The binder covered a patch on an acyl carrier protein from Phyllobacteriaceae where the end of one helix runs into a loop, with further helices alongside. This surface mixes hydrophobic side chains, acidic groups and exposed backbone.

Target: MRNNTAHTHLDDSVSAVRQMVADILLMPVERVDCHCELAQLPDWDSIVHLTLLMVIEERTGTELDIRKLKSTSSVAEVARMLDRPAATLH

Starting nanobody: DVQLVESGGGVVQPGGSLRLSCVASGYSFSNSPVGWYRQAPGKEREKVAHILSGGITLYADSAKGRFTISRDESKNTVYLQMNSLRPEDTAAYYCRALIGPFRVSYWGQGTLVTVSS

Computed backbone of the complex, before any changes:
């Protein structure tokens, strides 16, 4: 019971965001590069980008600020936004 | 053993409508992302519309306002309703789905749509 943050883990968040992106783009998850800019993924456009925001909110309950999630972000960077405890403090 | 089968293609006049169907056999794809693609002669295959497991839809610019993708879970079927058809919509239309816990990609055999001018 020492680990008060036991269920928040970046690897789990990276895997979840990666799968969301793979589903949106209809591509195998292993083809989704977690470190390149989202805009560099095949067929990424503004509608795919907004769709990712909607899927994240629907699946996690986390409302991300659209201004902070940029097309230059990576899957790993989006996952960090989901895992940040400081986000609850504004 | 998983197969996607498209149907509903045909010949139609400009301004007409068609409804394409994609039926999965061998596995439920109600929780699967599904998309429609098309390939005109001499052109590369292009995305038309996608529907996610949660019901969110995405459309290519060429399809917006004219095409509607939908899912009937009870029939294990995804539809593409195509309205206001134009000669440039003439293509083979393919269904694609990511099926199962490992999201394996499957393609259907295609259904032909011809819009005669």

Numbering runs sequentially along each chain rather than by an antibody scheme. All structures and binding outcomes here were computed, with no measured affinities behind them. Each step altered the baseline, meaning the best design up to that point, and every substitution was in the binder.

## Step 1: L52V

L52, in CDR2, rested against the target's I24. Shortening it to valine lowered predicted affinity, and no reliable pose emerged. Valine may have been too short to reach the target helix.

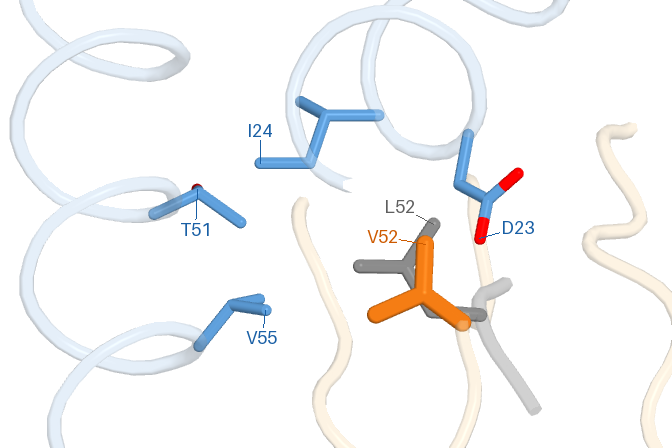
L52V near target D23, I24, T51 and V55, with the old side chain gray, the new one orange and target residues blue. Throughout, dashed lines are the polar contacts of just the one model drawn; the description keeps to bonds found in a majority of the models.

## Step 2: P33R

P33, in CDR1, lay against target D23 and L26. Arginine here was predicted to diminish binding and left the complex uncertain. Although it could in principle pair with D23, its long side chain probably did not fit the space.

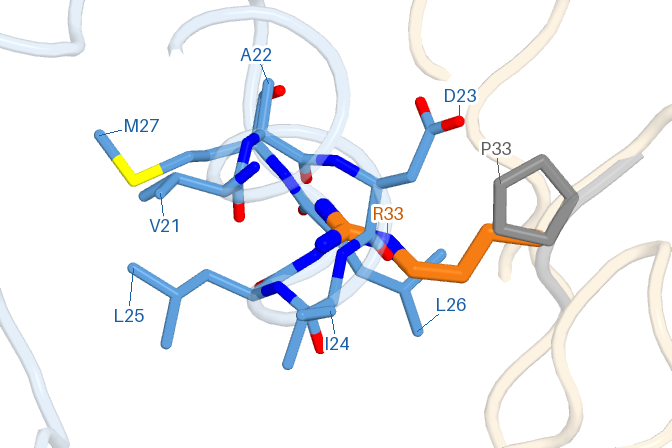
P33R, overlaid on the baseline pose, near target D23 and L26.

## Step 3: G35H

G35, also in CDR1, only grazed target L26. The histidine variant was inferior by the score and had no dependable pose. A ring may have taken up room that L26 needed.

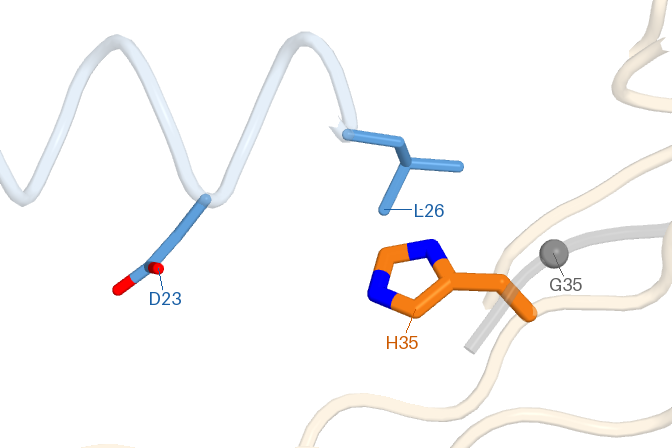
G35H near target D23 and L26.

## Step 4: G35E+L98I

G35 bordered target L26, and L98 in CDR3 packed against that same leucine. Predicted affinity was lower with both replaced, and the binder's placement became unclear. A charge beside a hydrophobic group or the altered branching at position 98 could have been responsible.

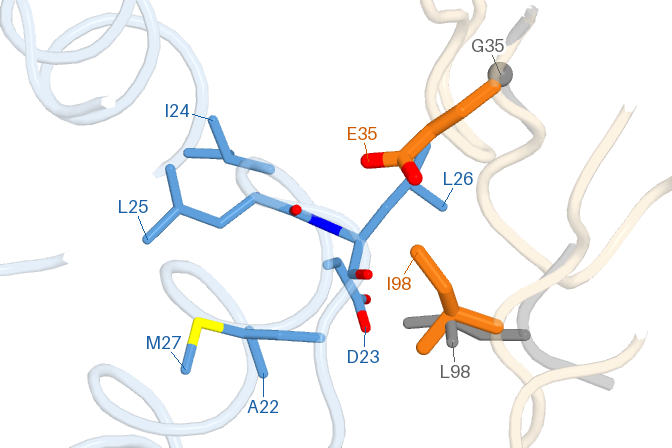
G35E+L98I, overlaid on the baseline pose, around target L26.

## Step 5: P33Q+L98V

P33 touched target D23 and L26, and L98 also touched L26. This pair was inferior by the score, with no convincing complex. Either substitution might have loosened the hydrophobic enclosure of L26.

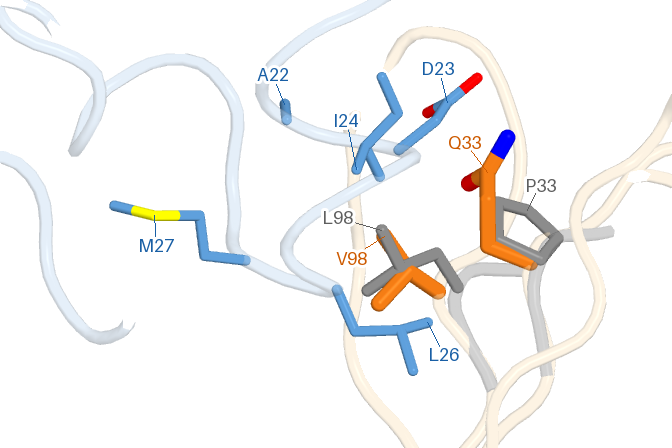
P33Q+L98V, overlaid on the baseline pose, near target D23 and L26.

## Step 6: P33D+H50Y

P33 sat against target D23 and L26, while H50 in CDR2 hydrogen-bonded to the backbone of target I24 and packed against L26. The combination was predicted to diminish binding and gave no trustworthy pose. Aspartate may have repelled D23, or tyrosine may have failed to reproduce histidine's bond.

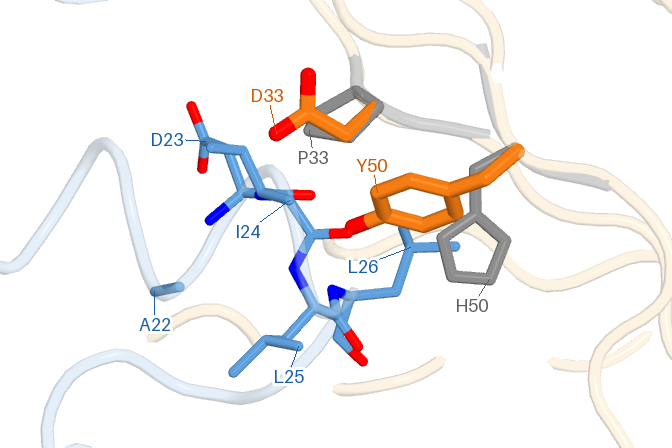
P33D+H50Y, overlaid on the baseline pose, near target D23, I24 and L26.

## Step 7: G35S

Serine added only a small side chain where G35 skimmed target L26. Predicted affinity fell, and the pose was unresolved. Together with G35H, this suggested that the position had little room or depended on glycine's backbone freedom.

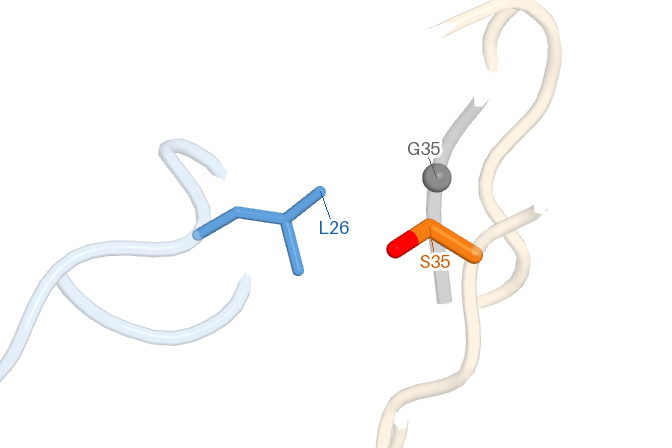
G35S beside target L26.

## Step 8: L98F

L98, which leaned on target L26, became phenylalanine. The variant was inferior by the score and could not be placed reliably. Hydrophobicity alone seemed insufficient, and leucine's shape probably mattered.

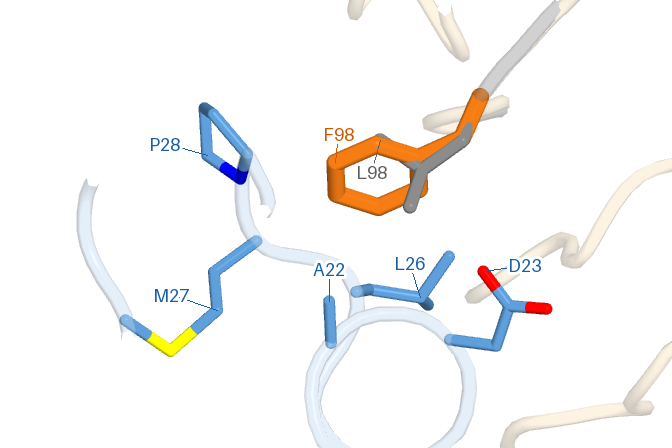
L98F, overlaid on the baseline pose, near target L26, M27 and P28.

## Step 9: R96N

R96, in CDR3, hydrogen-bonded to the backbone of target L26. Asparagine was predicted to boost binding, and this variant became the baseline. N96 gave up the bond and only brushed L26, so the contacts did not explain the gain. Removing a bulky, charged group from beside the hydrophobic contact may have been worth more than the bond.

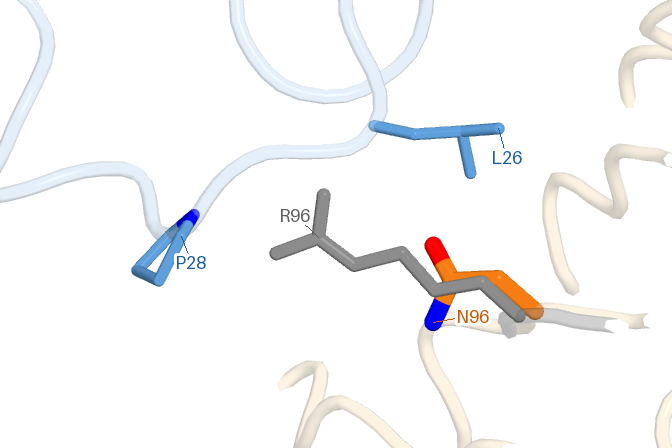
R96N near target L26 and P28.

## Step 10: N96F+L98F

N96 lightly touched target L26, and L98 packed against it. With phenylalanine at both positions, predicted affinity was far lower and no credible pose remained. The rings probably crowded L26, but L98F had already been unfavorable alone, so the effect of N96F was unknown.

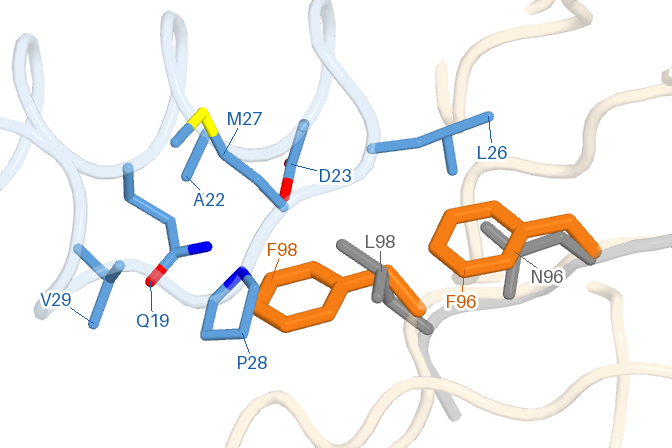
N96F+L98F, overlaid on the baseline pose, near target L26, M27 and P28.

## Step 11: L52K+L58Y

In CDR2, L52 contacted target I24, and L58 contacted target V48 and T51. Replacing both was predicted to diminish binding sharply and left the complex ill-defined. Lysine's charge or tyrosine's bulk may have suited these largely nonpolar helical surfaces poorly.

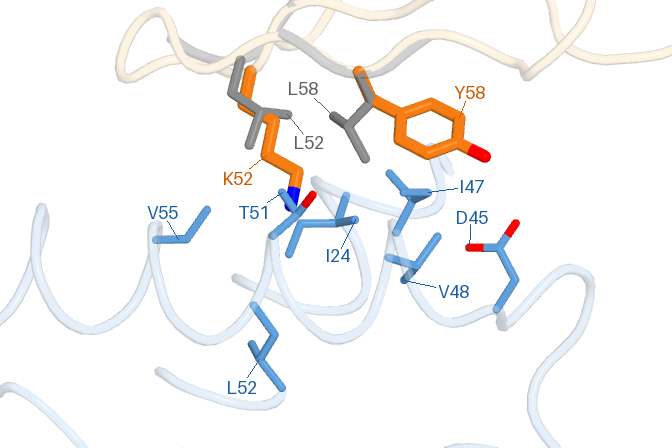
L52K+L58Y, overlaid on the baseline pose, near target I24, V48 and T51.

## Step 12: N31D+P101E

Neither N31 in CDR1 nor P101 in CDR3 made a persistent contact with the target. The double variant was far superior by the score, and both substitutions were carried forward.

D31 still made no steady contact, but the backbone of E101 hydrogen-bonded to target Q19. Elsewhere, binder K47 gained packing against target L26, binder L52 against D23, and binder L98 against M27, while binder L58 left V48 and T51. Replacing proline frees a backbone NH and relaxes a loop, which may have let the binder settle differently. Neither substitution was tested alone, so the credit belonged to the pair.

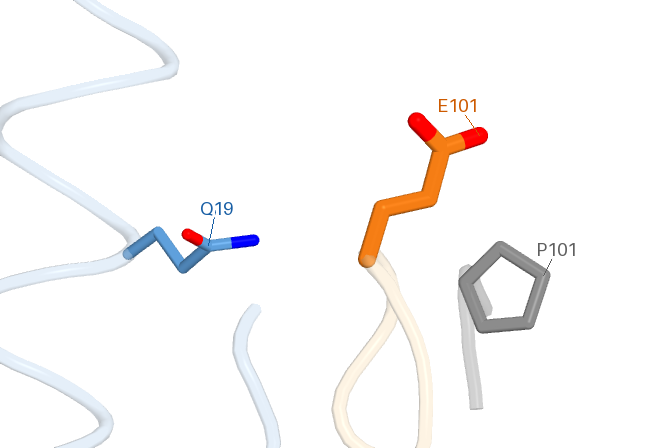
P101E near target Q19, with the earlier binder overlaid on the variant's pose.

## Step 13: L98Q+E101V

L98 now packed against target L26 and M27, and E101 bonded through its backbone to target Q19. Predicted affinity dropped steeply with this pair, and no reliable pose was found. Glutamine put a polar group on a hydrophobic patch, and valine may have reshaped the loop. Their effects could not be separated.

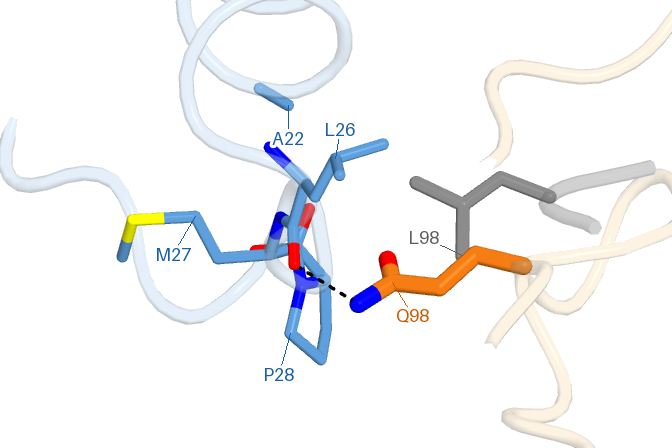
L98Q near target A22, L26, M27 and P28.

## Step 14: P33G

Glycine removed the ring with which P33 met target D23 and L26. The result was far inferior by the score, with an uncertain pose. Since both larger and smaller replacements had fared poorly, proline's compact shape and rigidity probably mattered.

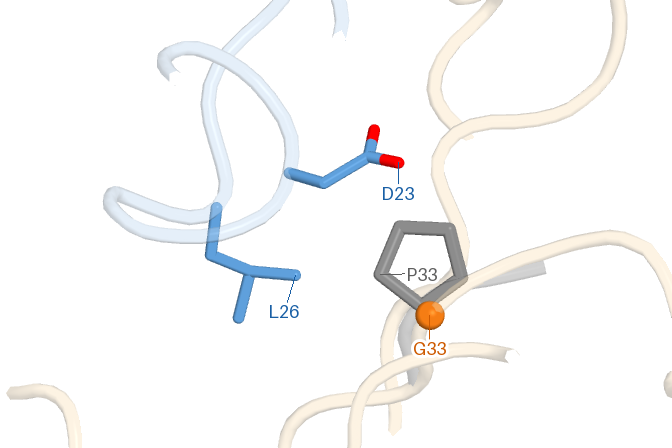
P33G, overlaid on the baseline pose, near target D23 and L26.

## Step 15: N96R

N96, in slight contact with target L26, was returned to the original arginine. This was predicted to diminish binding greatly. No dependable pose appeared, so there was no evidence that the old backbone bond returned. As in step 9, the smaller, neutral residue seemed to fit better beside L26.

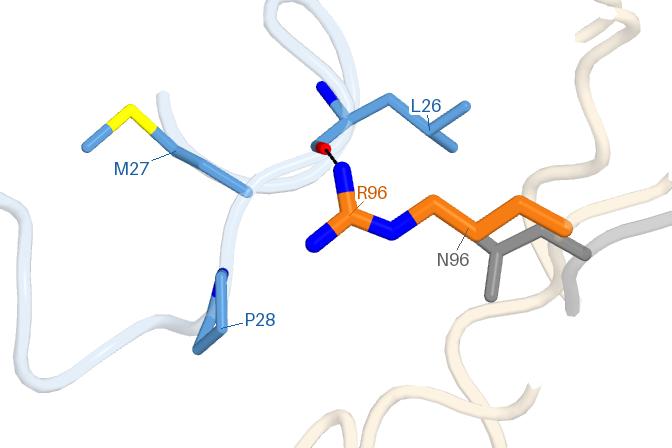
N96R near target L26, M27 and P28.

## Step 16: H50W

H50 bonded to the backbone of target I24 and rested on L26. Tryptophan made predicted affinity much lower.

W50 kept both interactions and added packing against target L25 and D43, while binder K64 gained a salt bridge with target D45. However, binder L52 lost its contact with target D23, and both E101 and R103 of the binder lost theirs with Q19. The larger ring apparently shifted the binder, trading valuable contacts for less useful ones.

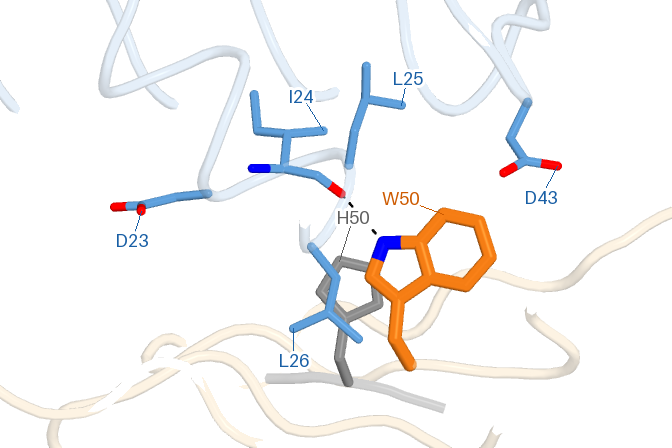
H50W near target I24, L25, L26 and D43.

## Step 17: L52I

L52 packed against target D23 and I24. Its isomer isoleucine gave higher predicted affinity and was kept. I52 touched D23 but no longer I24, so added packing did not account for the gain. Valine had been unfavorable on an earlier baseline, which suggested that side-chain size mattered along with branching.

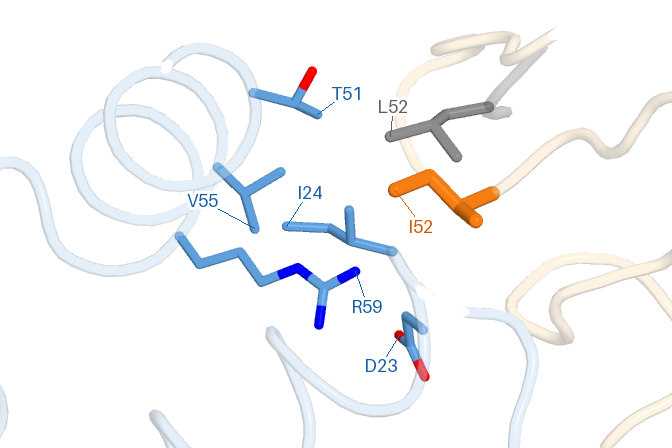
L52I near target D23, I24, V55 and R59.

## The resulting design

The best design carried N31D+L52I+R96N+P101E. It was far superior to the start by the score, and its interface was modelled with confidence.

Final nanobody: DVQLVESGGGVVQPGGSLRLSCVASGYSFSDSPVGWYRQAPGKEREKVAHIISGGITLYADSAKGRFTISRDESKNTVYLQMNSLRPEDTAAYYCNALIGEFRVSYWGQGTLVTVSS

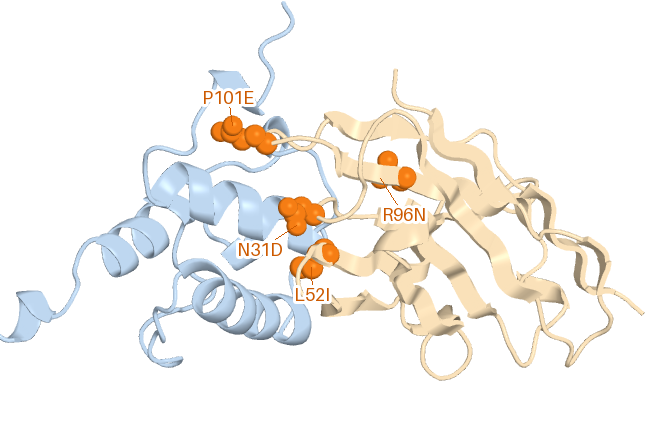
The final complex, with the target pale blue, the binder pale orange and the side chains that differ from the start as orange spheres.

## What this target wanted

The predictions favored a close, uncrowded fit around target L26, provided by binder Y37, K47, H50 and L98, with L98 also covering M27. Leucine was preferred at position 98, glycine at 35, and a small, neutral asparagine over arginine at 96. Against target D23, compact nonpolar side chains did best: proline at binder position 33 and isoleucine at 52.

Polar contacts surrounded this core in the final model. Binder H50 bonded to the target backbone at D23 and I24, binder K47 to that of L25, and binder S53 to target R59. In CDR3, the E101 backbone bonded to target Q19, and F102 paired backbone to backbone with target V29. Binder R103 formed a salt bridge with D23, bonded to Q19 and packed against Q19, P28 and V29, although it lay near the like-charged R59. Of these polar partners, only positions 50 and 101 were varied, and glutamate at 101 was favored in combination with D31.

The predictions argued against adding bulk or charge around target L26, replacing binder P33, shrinking position 52 to valine, and gaining new contacts at the expense of those with target Q19 and D23.